Mutating a nanobody against the toxin YacB

The target is YacB, a toxin from a bacterial type II toxin-antitoxin system.

Target sequence: EQNLMAAIELDERIGYSASSLAGQPHKGRNGRVEGTRELVIHPHFVLVYEVDGQWGKVYILRVLHTAQKWP

Starting nanobody, numbered sequentially along the chain: QVQLVESGGGSVQAGGSLRLSCAASGSIFSGNMVAWFRQAPGKGREGVAVIRDGTAYADAVKGRFTISQDNAKNTLYLQMNSLKPEDTAMYYCAARIRIIVDYDDPEAARKWYWGQGTQVTVSS

The two are predicted to dock like this:
Amino acid sequence: EQNLMAAIELDERIGYSASSLAGQPHKGRNGRVEGTRELVIHPHFVLVYEVDGQWGKVYILRVLHTAQKWP
Amino acid sequence: QVQLVESGGGSVQAGGSLRLSCAASGSIFSGNMVAWFRQAPGKGREGVAVIRDGTAYADAVKGRFTISQDNAKNTLYLQMNSLKPEDTAMYYCAARIRIIVDYDDPEAARKWYWGQGTQVTVSS
């Protein structure tokens, strides 16, 4: 069972990190899956994404807790 | 365009039940935070229940309300049991959508998208 405010706050942190990629799309590391990149969202999460620089977009593929297997 | 449409509101006596539905345009609930909020007259909008990887509830509704989703139907639900007059409010479906971050509008990944609301009135 999760605390409502904590769940919203965590999602806000994830959203802030995702939106920051518009200005710095390559700041994450090369991803474990070819063609992807990974941005660490401290303390416990990794945002897996792809950059489409031609069309000015970043595609958010997954948000992983650090304990989850990936790929 | 993101569209969220609530239904299922109405008037009910205390102790009764209602099931709210929220239909979405396209497959926008999977992978995003989805939620029900409510706003009583003269009060601020408050969170009721959220889904992302798991569920979370406001203390006032815990054990009485259940949030769920049916991704095949692109529909979010709120089952409300043991309703009290204090539950009287306009109920809103909401989602935070971040599948695509556009260089031209990065803040969209942090916005809540809102439905128009459905009124729930609980009489004693």

Every structure and every verdict on binding here comes from computation, and none has been measured.

The first trial is R98K, in the nanobody's CDR3. Arg98 forms a salt bridge with the target's Asp11, hydrogen-bonds to that residue's backbone and rests against Ile14 and Gly15. Predicted binding is about the same, so the starting design remains the parent sequence. Lysine gives up the hydrogen bond but keeps the rest, which suggests that a positive charge on a long side chain is the main requirement.

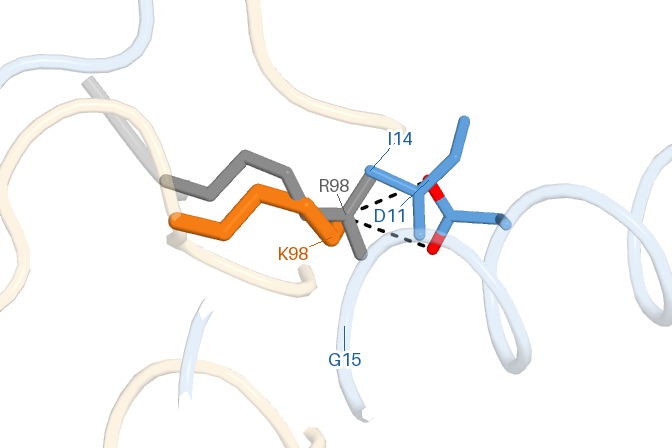
R98K beside the target's Asp11, Ile14 and Gly15, with the old side chain gray, the new one orange and target residues blue. In every panel, a dashed line is a polar contact in that particular model; a bond that most other predictions lack is treated as absent in the text.

Next comes I100D+Y103W. Ile100 lies against the target's Lys57 and Tyr59, while Tyr103 fits among Ala22, Pro25, Gly56 and Lys57 and makes a main-chain hydrogen bond with Gly56. The pair is predicted to bind far worse, and no reliable complex emerges. Aspartate may be a poor substitute for a hydrophobic contact, or tryptophan may be too bulky, but the effects cannot be separated.

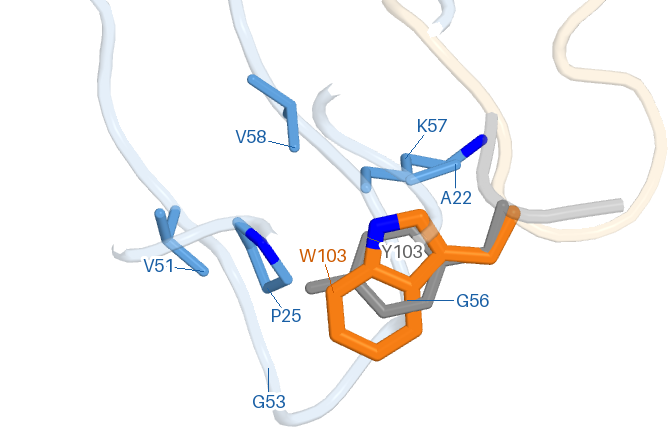
Y103W with the target's Ala22, Pro25, Gly56, Lys57 and nearby residues.

G54V+E107R changes CDR2's Gly54, which has no consistent contact with the target, and CDR3's Glu107, which only grazes the target's Ser19. This variant is predicted to bind far worse and cannot be placed with confidence. The original contacts do not explain this. Possibly the loop needs glycine's flexibility, or the charge reversal upsets CDR3.

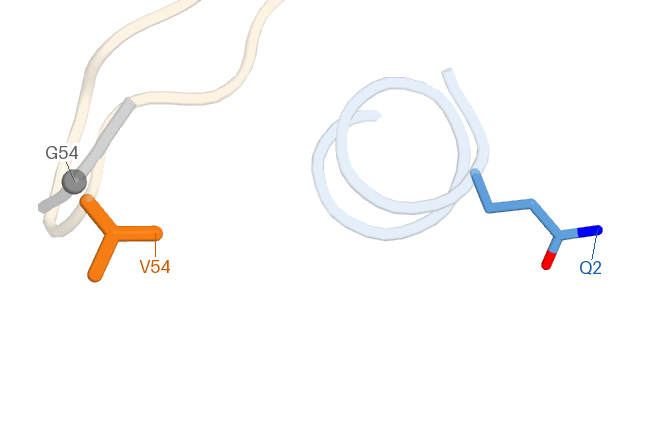
G54V shown with the target's Gln2.

In I99Y, the residue replaced holds the target's Ile60 through a hydrogen bond between their backbones. The mutation leaves predicted binding essentially unchanged and is not kept. Tyr99 makes the same bond, as one would expect of a contact that does not involve the side chain.

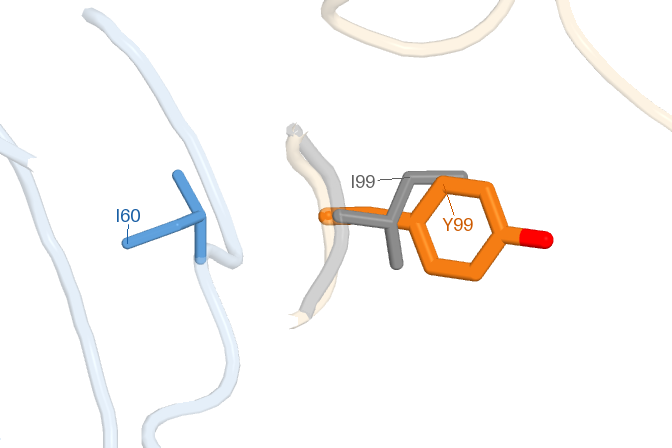
I99Y next to the target's Ile60.

Y103K alone replaces the ring that sits among the target's Ala22, Pro25, Gly56 and Lys57. It is predicted to bind worse. Lysine retains the backbone bond and still touches Ala22 and Gly56, but loses Pro25 and Lys57. The loop's other contacts shift too: Pro106 leaves the target's Ser19 and Ala22, while Val101 reaches Ala22 and Ala109 settles on Ala18 and Ser19. A slender chain probably covers this patch less well than a ring, and its charge may be unwelcome near Lys57.

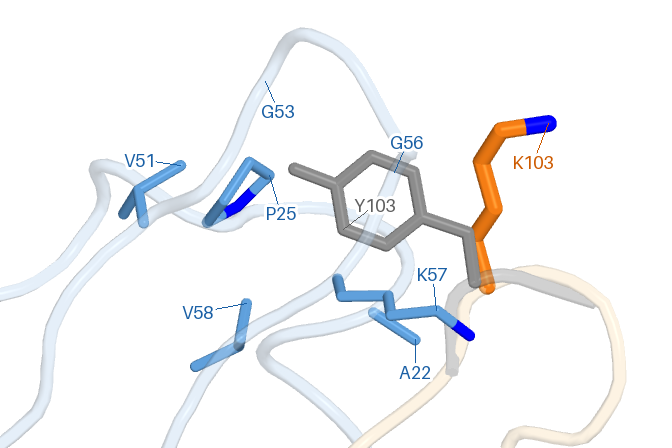
Y103K with the target's Ala22, Pro25, Gly56, Lys57 and their neighbors.

A109F+R110V alters the part of CDR3 facing the target's helix, where Ala109 brushes Gly15 and Ser19 and Arg110 lies across Gly15, Tyr16 and Ser19. The resulting nanobody is predicted to bind far worse, with no dependable binding geometry. Phenylalanine might not fit so close to the helix, and valine might be too short to cover it. Either could be responsible.

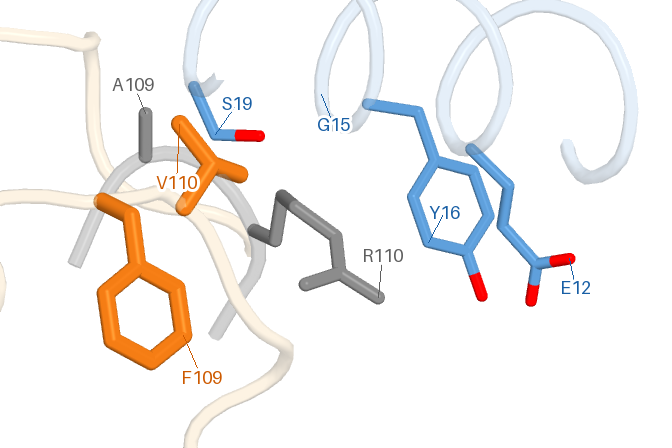
A109F+R110V facing the target's Glu12, Gly15, Tyr16 and Ser19.

R96L+Y103R replaces Arg96, which forms salt bridges with the target's Asp11 and Glu12, along with the tyrosine beside Ala22 and Pro25. Predicted binding is far worse, and again there is no trustworthy structure to inspect. Leucine cannot pair with either carboxylate, and arginine brings a positive charge where lysine has already fared poorly, so both may contribute.

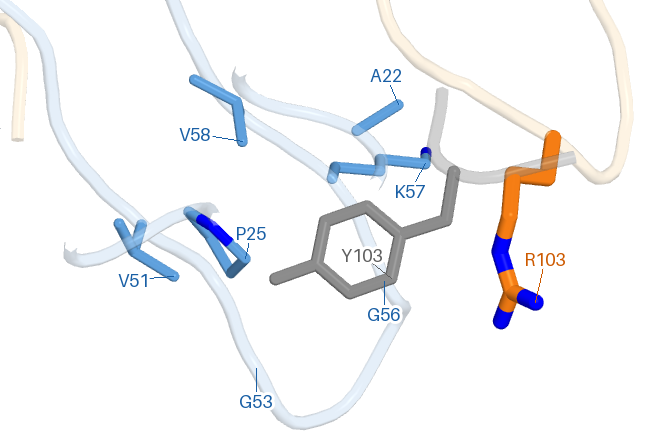
Y103R near the target's Ala22, Pro25, Gly56 and Lys57.

I99L returns to the isoleucine whose backbone pairs with the target's Ile60. The prediction hardly moves, and the parent sequence stays as it is. Leucine preserves the hydrogen bond just as tyrosine does, so this position seems fairly indifferent to the shape of a large, uncharged side chain.

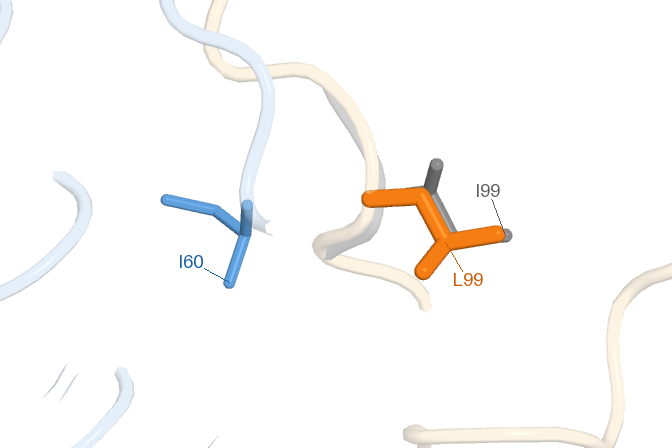
I99L alongside the target's Ile60.

The next trial, I100V+A109P, trims the isoleucine on the target's Lys57 and Tyr59 and replaces the alanine that skims Gly15 and Ser19. This combination is predicted to bind better and becomes the parent sequence. Val100 keeps both partners, and Pro109 now sits against the target's Ala18. Nearby, Pro106 trades its side-chain contacts with Ser19 and Ala22 for a hydrogen bond from its backbone to Ser19. The new proline may stiffen the loop in a shape that suits the helix, though valine could share the credit.

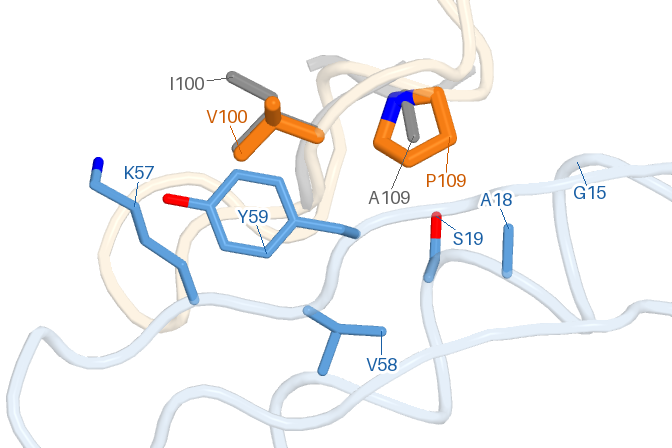
I100V+A109P with the target's Gly15, Ala18, Ser19, Lys57, Val58 and Tyr59.

R98K is now tried in this new background, where Arg98 still engages the target's Asp11, Ile14 and Gly15. It is predicted to bind neither better nor worse, and arginine stays. Lysine again keeps the salt bridge and touches all of those residues, reinforcing the idea that the extra hydrogen bond is dispensable.

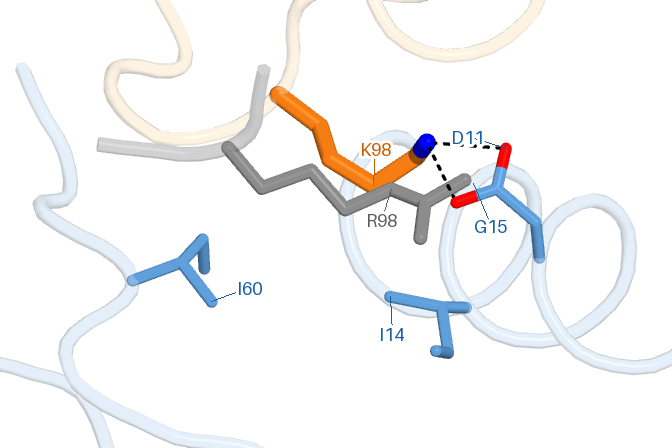
R98K with the target's Asp11, Ile14, Gly15 and Ile60.

D53N+Y103R neutralizes a CDR2 aspartate with no lasting target contact and replaces the tyrosine over the target's Ala22, Pro25, Gly56 and Lys57. Together they are predicted to bind worse. Asn53 reaches the target's Phe45 and His65, and the nanobody's Arg52 and Val101 add contacts with Asp11 and Ala22, respectively. Arg103, however, makes only a hydrogen bond to the backbone of Ala22. Losing the ring's packing and the bond to Gly56 is the likelier cause, given the lysine result, although D53N is not tested alone.

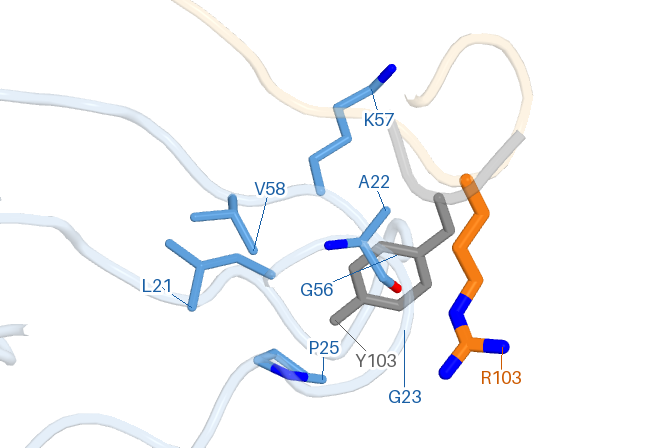
Y103R with target residues including Leu21, Ala22, Pro25, Gly56 and Lys57.

Then comes I99Y+R110L. Ile99 has its backbone bond to the target's Ile60. In the current parent sequence, Arg110 lies on Gly15, Tyr16 and Ser19, hydrogen-bonds to Tyr16 and forms a salt bridge with Glu12. The double mutant is predicted to bind better, and both mutations are carried forward. Tyr99 keeps the backbone bond. Leu110 drops the polar interactions but stays on Gly15 and Tyr16, while Pro109 gains contact with Gly15 and Ser19. Since I99Y made no difference earlier, leucine is the more plausible source of the gain, though the background has changed. Glycine leaves an open patch on the helix, which leucine may cover more snugly than arginine and more fully than valine.

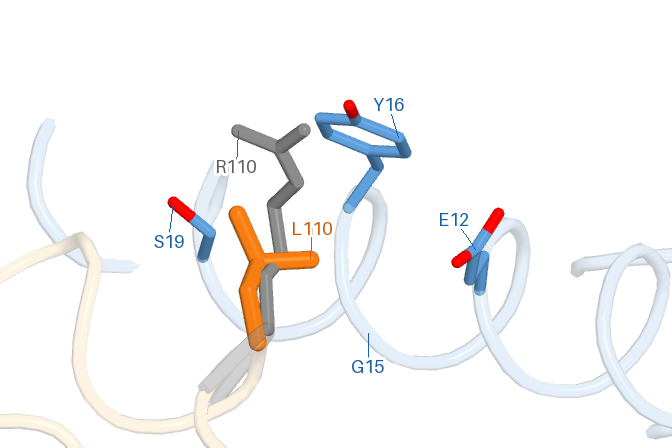
R110L against the target's Glu12, Gly15, Tyr16 and Ser19.

D102Y replaces an aspartate that forms a salt bridge with the target's Lys57. With this single mutation the nanobody is predicted to bind better, giving a new parent sequence. Tyr102 leans on the same lysine, and contacts appear between the nanobody's Val101 and the target's Val58, and between its Arg52 and the target's Val63. A surface salt bridge is often worth little in competition with water, and a ring against the lysine's hydrocarbon stem may seat the loop better.

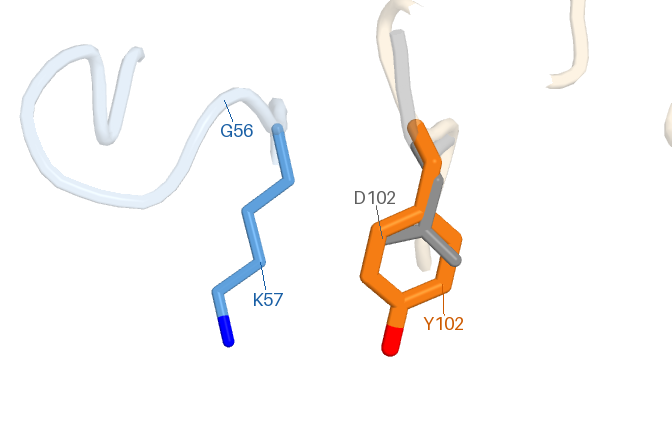
D102Y beside the target's Gly56 and Lys57.

R98V+P106T changes the arginine paired with the target's Asp11 and the proline whose backbone bonds to Ser19. This variant is predicted to bind far worse. Val98 only just reaches Ile14, Gly15 and Ile60, and Thr106 touches Ala22 instead of bonding to Ser19. Arg96 presses closer to Asp11 but loses its salt bridge with Glu12, and the recently gained contacts with the target's Val58 and Val63 disappear. Because lysine is tolerated at 98, the missing charge and reach are natural suspects, but removing the proline could also loosen the loop.

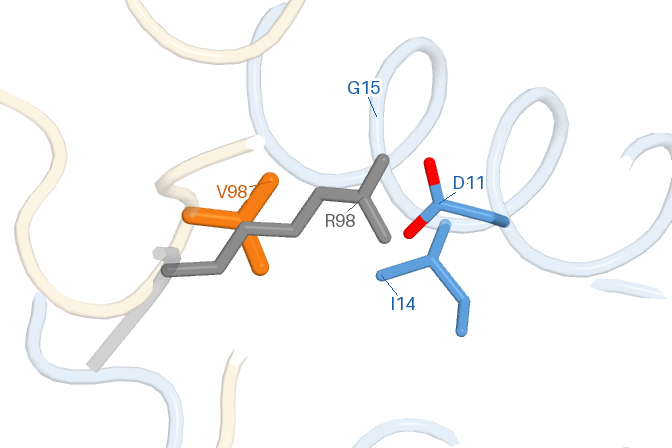
R98V near the target's Asp11, Ile14 and Gly15.

Y57A+Y103L replaces the nanobody's Tyr57, in light contact with the target's Glu1 and Leu4, and Tyr103, on the patch around Ala22 and Pro25. Predicted binding turns out far worse. Yet Leu103 keeps all the tyrosine's partners and its backbone bond, and Ala57 still grazes Leu4. The clearer losses are elsewhere: Arg52 leaves the target's Val63, and Arg98 no longer lies closely against Asp11 and Gly15. Contacts at the mutated sites do not explain so large a drop. Tyr57 may support the nanobody's own structure, or leucine may fill the patch less well.

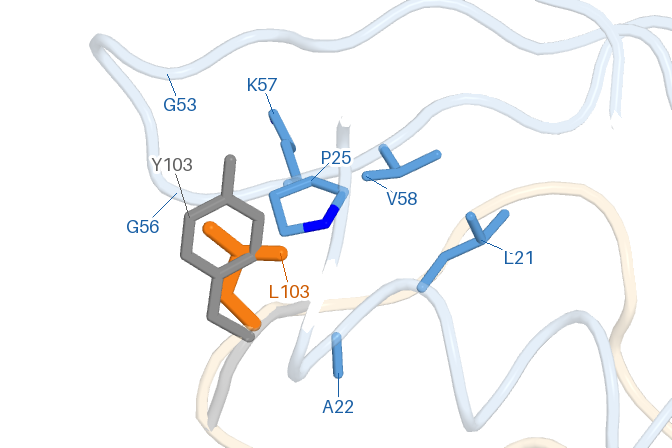
Y103L among the target's Leu21, Ala22, Pro25, Gly56 and Lys57.

Y57R+Y102S changes the same CDR2 tyrosine near the target's Glu1 and Leu4, plus the tyrosine resting on the target's Lys57. It is predicted to bind worse and is set aside. Arg57 finds no stable partner, and Ser102 hydrogen-bonds to the lysine. The nanobody's Arg52, Ala56 and Val101 lose their contacts with Val63, Leu4 and Ile60, respectively. This fits a preference for a ring over a small polar group at 102, though Y57R may also cost something.

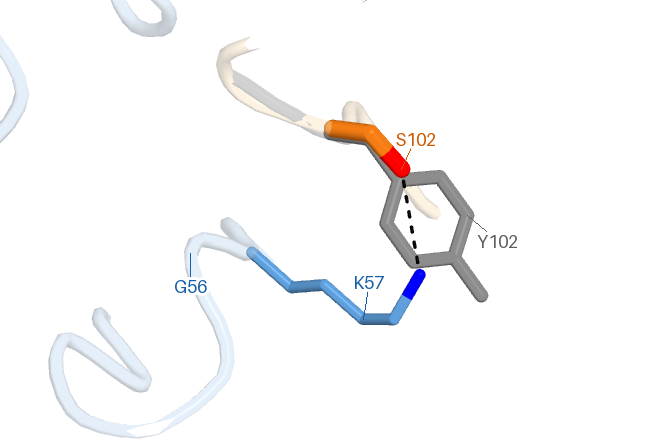
Y102S next to the target's Gly56 and Lys57.

The best design overall is the one produced by the D102Y trial, carrying I99Y+I100V+D102Y+A109P+R110L, all in CDR3. It is predicted to bind far better than the starting nanobody, with a confidently modelled interface.

Final sequence: QVQLVESGGGSVQAGGSLRLSCAASGSIFSGNMVAWFRQAPGKGREGVAVIRDGTAYADAVKGRFTISQDNAKNTLYLQMNSLKPEDTAMYYCAARIRYVVYYDDPEAPLKWYWGQGTQVTVSS

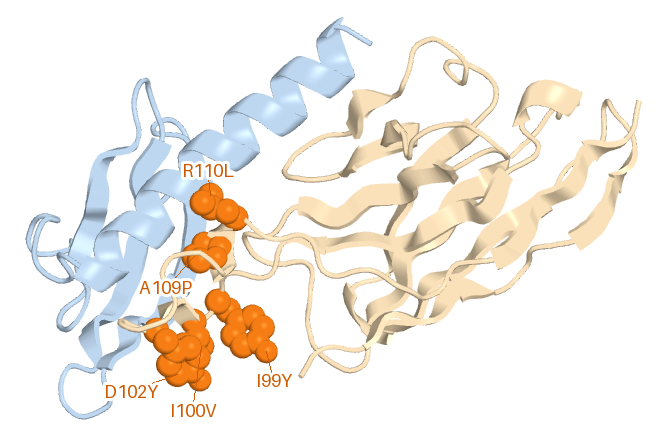
The whole final complex, with the target pale blue, the nanobody pale orange and side chains that differ from the start as orange spheres.

The predictions favor a binder that meets the target's acidic patch with positive charge. Arg52, Arg96 and Arg98 converge on Asp11, with Arg96 also reaching Glu12, and lysine serves about as well at 98. Beside them, the nanobody's Met33, Val50 and Ala56 cover the helical surface around Leu4, Ala7 and Ile8, though these positions are never varied.

Along the target's strand, the favored CDR3 pairs its backbone at 99, 101 and 103 with Ile60, Val58 and Gly56. Position 99 accepts isoleucine, leucine or tyrosine. Valines suit 100 and 101, tyrosine is preferred to aspartate at 102, and nothing tried improves on tyrosine at 103. Against the helix from Gly15 to Ser19, the predictions favor prolines at 106 and 109 and leucine at 110.

They argue against positive charge at 103 and, less certainly because the mutations come in pairs, against uncharged residues at 96 or 98, aspartate at 100, and phenylalanine at 109 with valine at 110. Even residues with little target contact, such as the nanobody's Gly54, Tyr57 and Glu107, deserve caution, since every variant that alters them is predicted to bind worse.